Nanobody design against a bacterial STAS domain-containing protein

Target sequence: MTLKIEKVSDGRKTVVRLSGRLRSEHLDELKTQIDGDQSRIALDLDGVTLVDVEVIRFLNACEESGVDLLNCWPYIREWMLREQH

Starting nanobody, numbered sequentially along its chain: QVQLVESGGGMVQPGGSLRLSCAASGFTSSDSVDSWVRRAPGKGPEWVSVIVEEAGYISYADSVEGRFTISRDNAKNTLYLQMNSLKPEDTALYYCARLGQVDDKAKLYWGQGTQVTVSS

Predicted complex (target, then binder):
Amino acid sequence: MTLKIEKVSDGRKTVVRLSGRLRSEHLDELKTQIDGDQSRIALDLDGVTLVDVEVIRFLNACEESGVDLLNCWPYIREWMLREQH
Amino acid sequence: QVQLVESGGGMVQPGGSLRLSCAASGFTSSDSVDSWVRRAPGKGPEWVSVIVEEAGYISYADSVEGRFTISRDNAKNTLYLQMNSLKPEDTALYYCARLGQVDDKAKLYWGQGTQVTVSS
Repeated sequence: MTLKIEKVSDGRKTVVRLSGRLRSEHLDELKTQIDGDQSRIALDLDGVTLVDVEVIRFLNACEESGVDLLNCWPYIREWMLREQH
Repeated sequence: QVQLVESGGGMVQPGGSLRLSCAASGFTSSDSVDSWVRRAPGKGPEWVSVIVEEAGYISYADSVEGRFTISRDNAKNTLYLQMNSLKPEDTALYYCARLGQVDDKAKLYWGQGTQVTVSS
């Protein structure tokens, strides 16, 4: 399984669409894709099935920085909440 | 054709135990997110437990933690929910769900549900 990253921008908002398994080894590349104005960036997680704990921490940090998280599966949301403690 | 089939539901007295099973067929990969979800009368769905074996992650809803145990038997391609110390509020239709990858897209597969009724 591989990670696919697709980026779509309309000049106001950039949507970074992720598909596959998102693991800690992908975070450096993903950070380069979301560098810039965090309030104008969304991560579309509809295609993301498997994550690890480092990704969960990264997603929490993204949301705190103003990045929108779209179509996040319920188990990821629950795990993110548990990791805030 | 993929299929999830739940079994093991029934009527039981408070304090009793049940073991739910969810037999999976037609899947080609063991890489999956497996869950038990319940819907009590007049309530929306509640995610009871999740197992992501590849990530070493297991979680439970607060209402069932310490009483329920999720597990998988990969040789039988079967998901289990061991339910102990059952309470009337555990009465619900219990579904298994599997989140898997099809092409570029995640897809959530559901079973038909198995009824658990806890009453004297």

All structures here are computer models of the target with its binder, and the binding outcomes are predicted from them rather than measured.

1. What does V52->L, in the binder's CDR2, do to the starting design? Result: Predicted affinity is lower. Neither version can be placed on the target with confidence, so there are no reliable contacts to explain why. The starting design remains the incumbent, the best design so far.

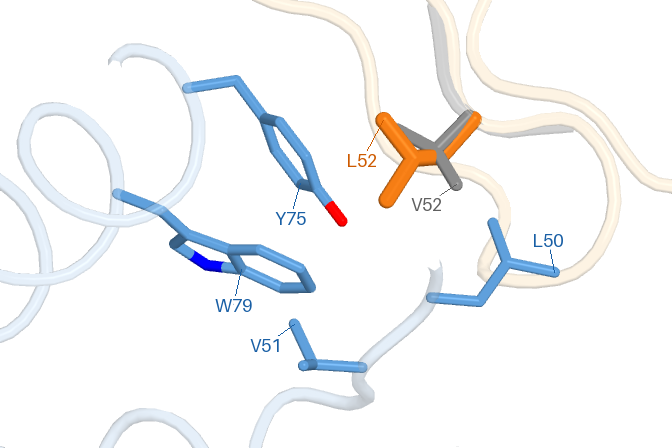
V52->L with target L50, V51, Y75 and W79, showing the old side chain in gray, the new one in orange and target residues in blue. Only one of the repeated predictions is pictured each time, with dashes for its possible hydrogen bonds; only those that persist from model to model count as bonds in the text.

2. How does the binder fare with S59->T in CDR2? Result: Predicted affinity is essentially unchanged. Threonine keeps the hydroxyl and adds a methyl group, and the binder's placement stays uncertain. The mutation is not kept.

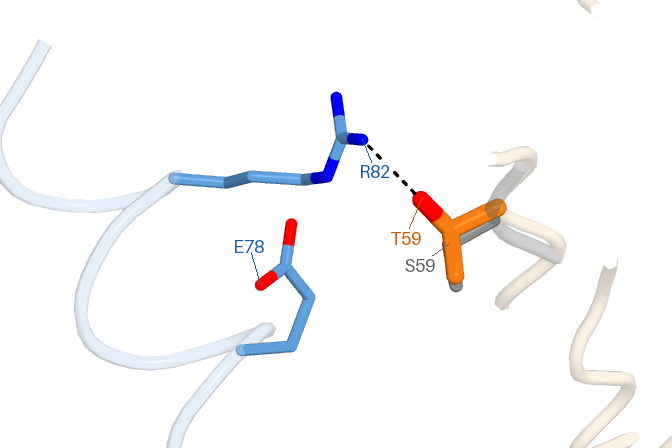
S59->T with target E78 and R82.

3. What follows from A55->V + L99->S + A106->L, across the binder's CDR2 and CDR3? Result: The variant is predicted to bind worse. With no dependable binding arrangement before or after, the loss cannot be traced to a contact or to any one mutation. The incumbent stays.

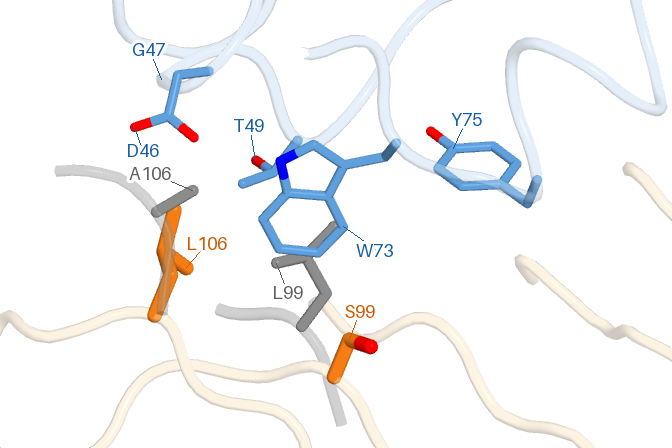
L99->S + A106->L with target D46, G47, T49, W73 and Y75.

4. What is the effect of D104->W in the binder's CDR3? Result: Predicted affinity is higher. The binder now takes a defined position, with W104 lying against target M1, T2, L3, K4 and S19 and making a backbone hydrogen bond to S19. The broad indole ring probably provides an anchor that the small, charged aspartate cannot. This design becomes the incumbent.

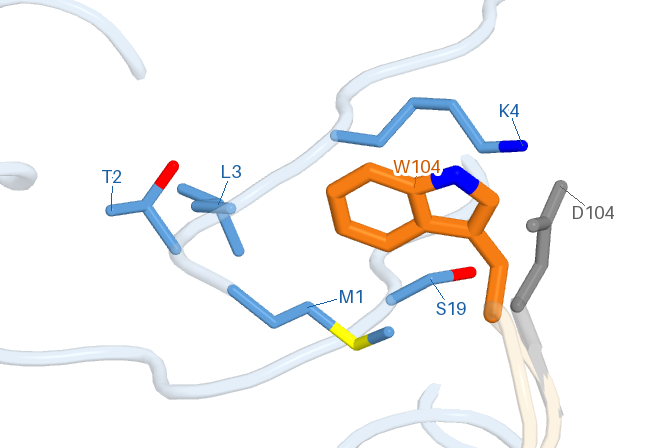
D104->W with target M1, T2, L3, K4 and S19.

5. How does the incumbent respond to S59->P in CDR2? Result: It is predicted to bind worse. Serine hydrogen-bonds to target E78 and rests against target R82, whereas proline only grazes R82. Losing the hydroxyl is a plausible cost in this setting, and the mutation is set aside.

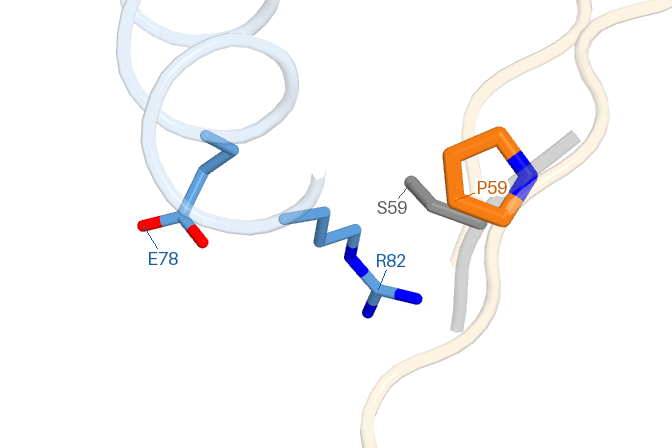
S59->P with target E78 and R82.

6. What does L108->E do in the binder's CDR3? Result: The variant is predicted to bind better and is carried forward. Both side chains lie against target W73. Elsewhere, binder S59 gains a hydrogen bond to target R82, and binder Q101 and W104 reach target G20, while binder V50 eases away from target Y75. The benefit may come from this adjusted fit.

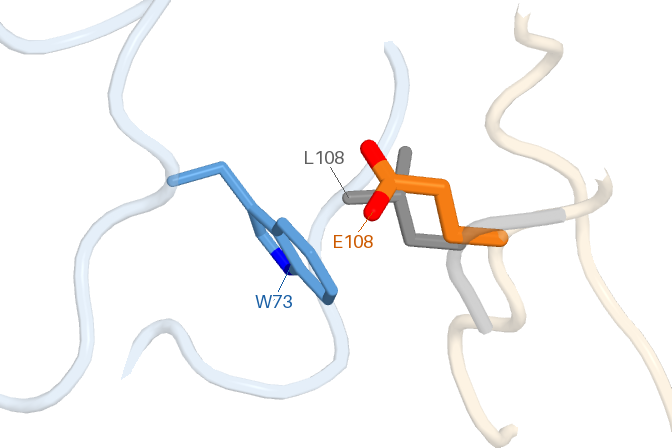
L108->E with target W73.

7. How does the binder fare with V50->I + E54->F + A106->P, in CDR2 and CDR3? Result: Predicted affinity is lower, so the incumbent stays. Binder I50 sits more fully against target Y75, and P106 adds target T49. However, F54 trades a salt bridge with target R23 for nonpolar contact with target L50 and V51. Binder D31 and Q101 also lose their packing against target L50 and T49, respectively. The lost charge pair may matter, but no mutation is isolated.

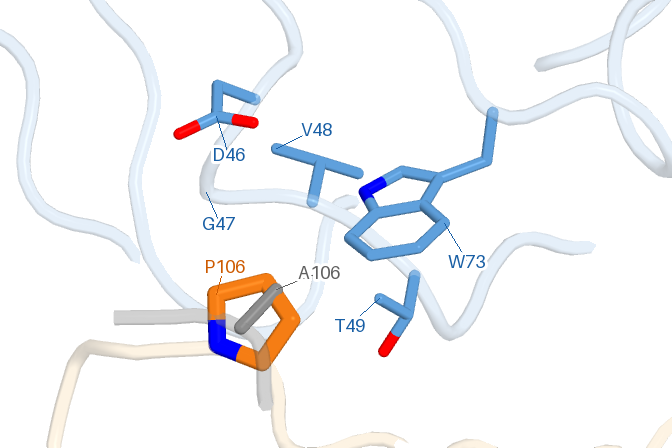
A106->P with target G47, T49 and W73.

8. What comes of G100->A in the binder's CDR3? Result: Predicted affinity is higher, and A100 joins the incumbent. Either residue only brushes target T49, so the contacts do not explain the gain. Alanine may steady the loop by restricting its backbone.

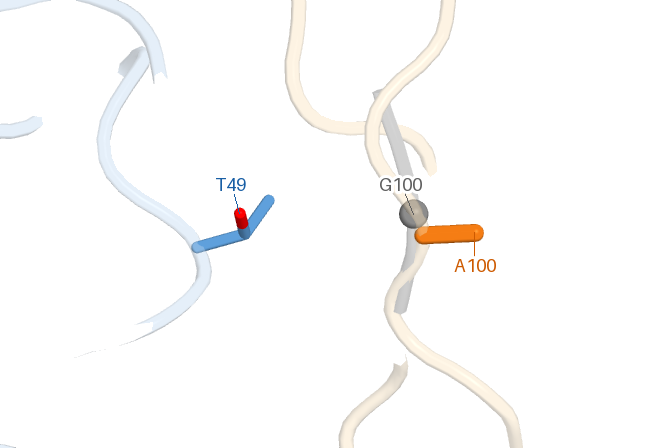
G100->A with target T49.

9. What happens with A106->F in the binder's CDR3? Result: The variant is predicted to bind far worse and is dropped. Alanine nestles against target G47 and W73, but with phenylalanine the binder can no longer be placed reliably. The ring is probably too large for this space.

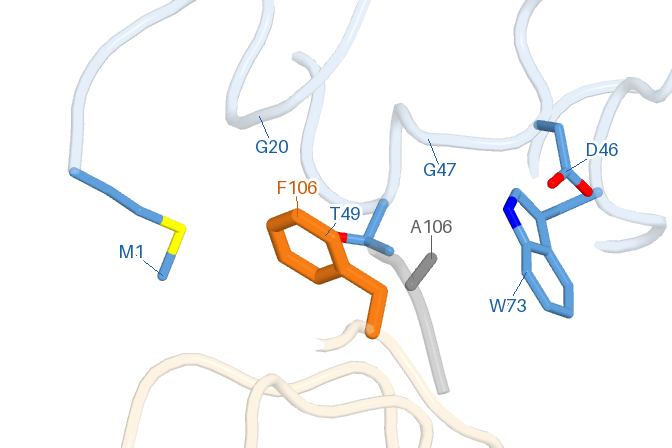
A106->F with target D46, G47, T49 and W73.

10. How does Y57->I, in CDR2, affect the binder? Result: Predicted affinity is much lower. Tyrosine leans on target W79, while the isoleucine variant has no well-defined position on the target. The aromatic contact appears to support the incumbent's present arrangement, and the mutation is not kept.

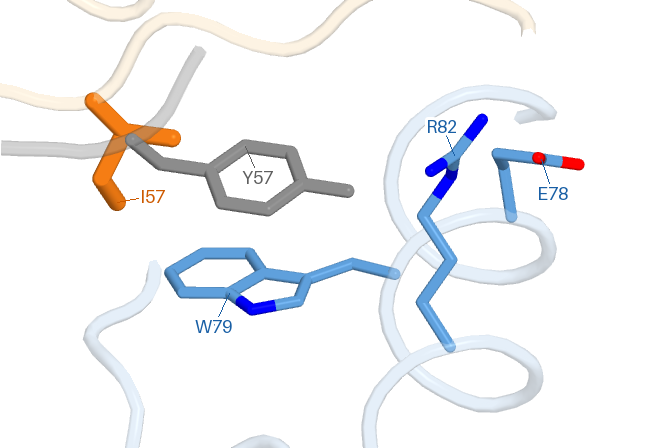
Y57->I with target E78, W79 and R82.

11. What does A106->L do on its own in the binder's CDR3? Result: It leaves predicted affinity far lower. Alanine's fit against target G47 and W73 gives way to an uncertain complex. Leucine and phenylalanine fare alike, which suggests a limit on bulk, whether aliphatic or aromatic. A106 stays.

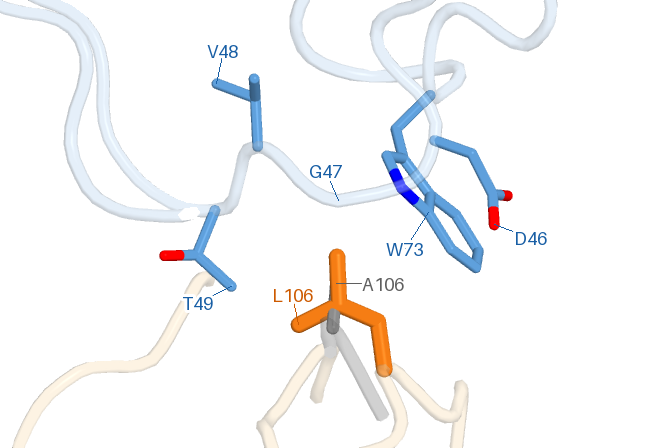
A106->L with target G47, T49 and W73.

12. What is the effect of L99->F in the binder's CDR3? Result: The design is predicted to bind far worse, and the incumbent stands. Both residues contact target T49, W73 and Y75, though binder S59 loses its hydrogen bond to target R82. That hardly explains so large a drop; the rigid ring may fit the site less well than leucine.

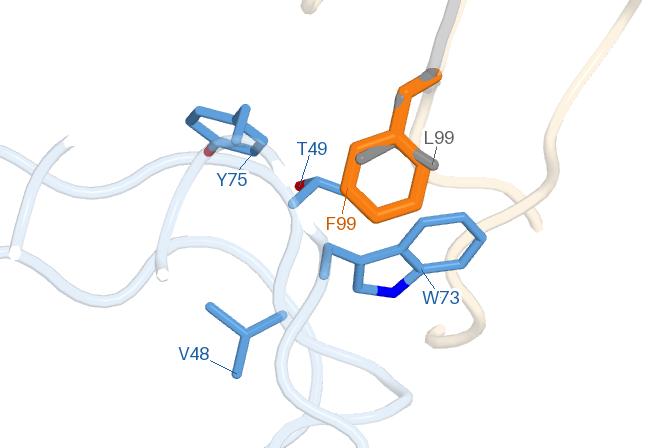
L99->F with target V48, T49, W73 and Y75.

13. How does the binder fare with Y57->I + S59->P + K107->R, in CDR2 and CDR3? Result: It is predicted to bind better, and all three mutations enter the incumbent. Neither I57 nor R107 holds a lasting target contact, but P59 rests against target R82 and makes a backbone hydrogen bond to it. Binder framework residue W47 gains contact with target P74 and Y75, plus its own backbone hydrogen bond to R82. In exchange, binder positions 55 and 57 leave target W79, and binder Y60 and Q101 lose hydrogen bonds to target R82 and G47, respectively. Y57->I and S59->P each lower predicted affinity alone in earlier incumbents, so their effect seems to depend on the surrounding sequence, perhaps through a shift in how the binder sits. No single mutation can take the credit.

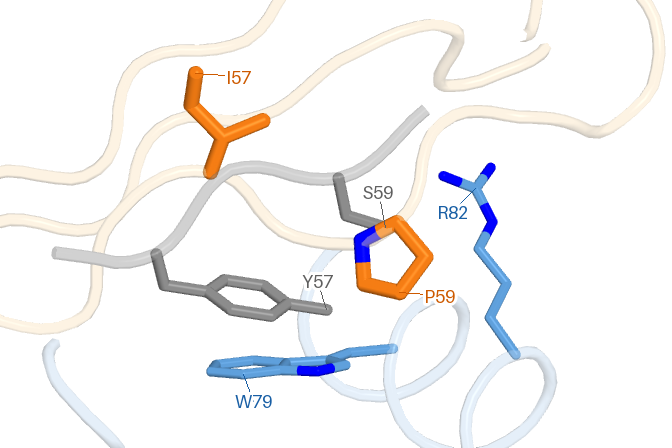
Y57->I + S59->P with target W79 and R82, the old binder superimposed on the new pose.

14. What follows from L99->T in the binder's CDR3? Result: Predicted affinity is lower. Leucine lies against target T49, W73 and Y75, whereas threonine only skims the first two, and binder W47 also loses Y75. Binder Q101 regains its hydrogen bond to the target G47 backbone and binder W104 gains target G20, but these apparently cannot offset an underfilled site. L99 stays.

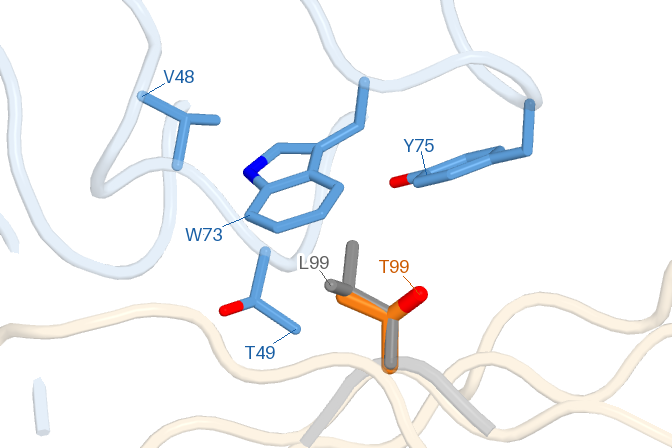
L99->T with target V48, T49, W73 and Y75.

15. What happens with L99->H + Q101->F + W104->D, all in the binder's CDR3? Result: The variant is predicted to bind far worse and is discarded. H99 keeps leucine's partners and adds a hydrogen bond to the target V48 backbone. F101 still meets target G20 and T49 but loses target M1 and the hydrogen bond to T49. D104 gives up tryptophan's whole patch on the target. Trial 4 makes that reversal a likely contributor, though the other mutations may share the cost.

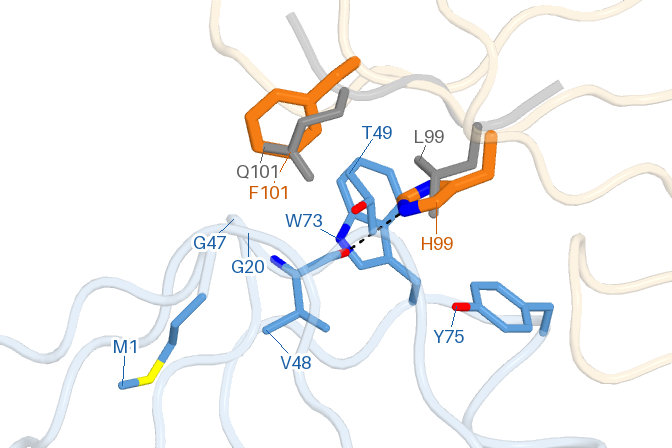
L99->H + Q101->F with target M1, G20, V48, T49, W73 and Y75.

16. How does the binder respond to E53->L + Q101->Y + E108->Y, in CDR2 and CDR3? Result: Its predicted affinity is lower, and the incumbent stands. L53 keeps the contact with target L50, and Y108 reaches target P74 as well as W73. Y101 hydrogen-bonds to the target G47 backbone in place of T49 and leaves target M1 and G20. Binder W104 loses target M1 and L3, and binder W47 loses target Y75. Disturbing these anchors may outweigh the new contacts, but the mutations' separate effects are unknown.

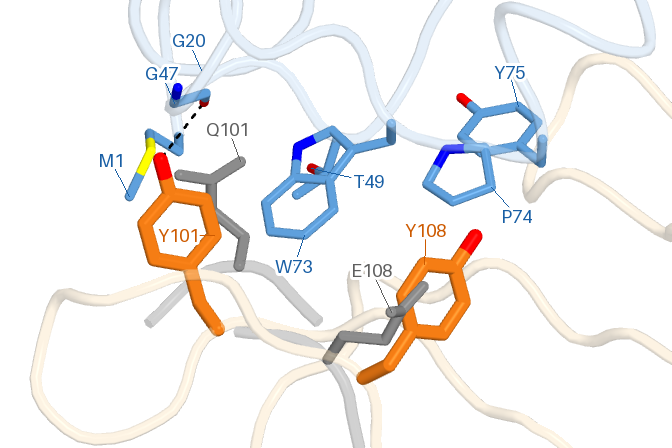
Q101->Y + E108->Y with target M1, G20, G47, T49, W73 and P74.

The best design overall comes from trial 13 and carries Y57->I + S59->P + G100->A + D104->W + K107->R + L108->E. It is predicted to bind far better than the start, with a confidently modeled interface.

Final sequence: QVQLVESGGGMVQPGGSLRLSCAASGFTSSDSVDSWVRRAPGKGPEWVSVIVEEAGIIPYADSVEGRFTISRDNAKNTLYLQMNSLKPEDTALYYCARLAQVDWKAREYWGQGTQVTVSS

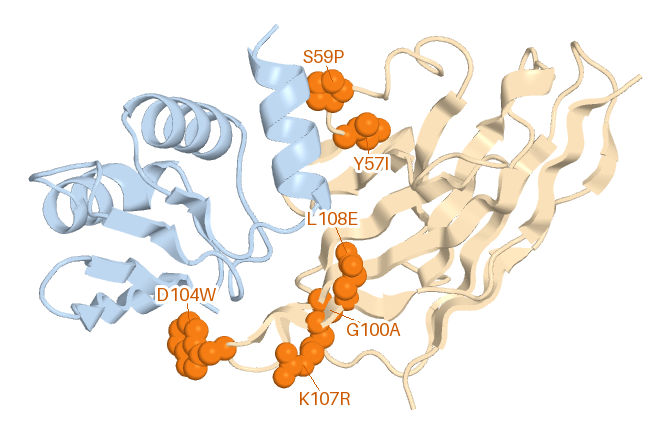
The whole final complex, with the target in pale blue, the binder in pale orange and side chains that differ from the start as orange spheres.

What does this target want from a binder? In CDR3, the predictions favor tryptophan at 104 to cover the target's N-terminal residues and S19, and a medium-sized aliphatic leucine at 99 against target T49, W73 and Y75. They also favor a small residue at binder position 106, alanine over glycine at 100 and glutamate over leucine at 108. Binder Q101 supplies a hydrogen bond to target T49.

Outside CDR3, the favored design sets nonpolar V33, W47, V50, V52 and I58 against the target surface around Y75 and W79. Acidic binder residues meet the target's arginines, D31 pairing with R21 and E54 with both R21 and R23. Binder W47 and P59 make backbone hydrogen bonds to target R82.

The predictions argue against bulk at binder position 106, phenylalanine or threonine at 99, and aspartate at 104. They support I57 and P59 only as part of the combination with R107, and disfavor either one introduced alone.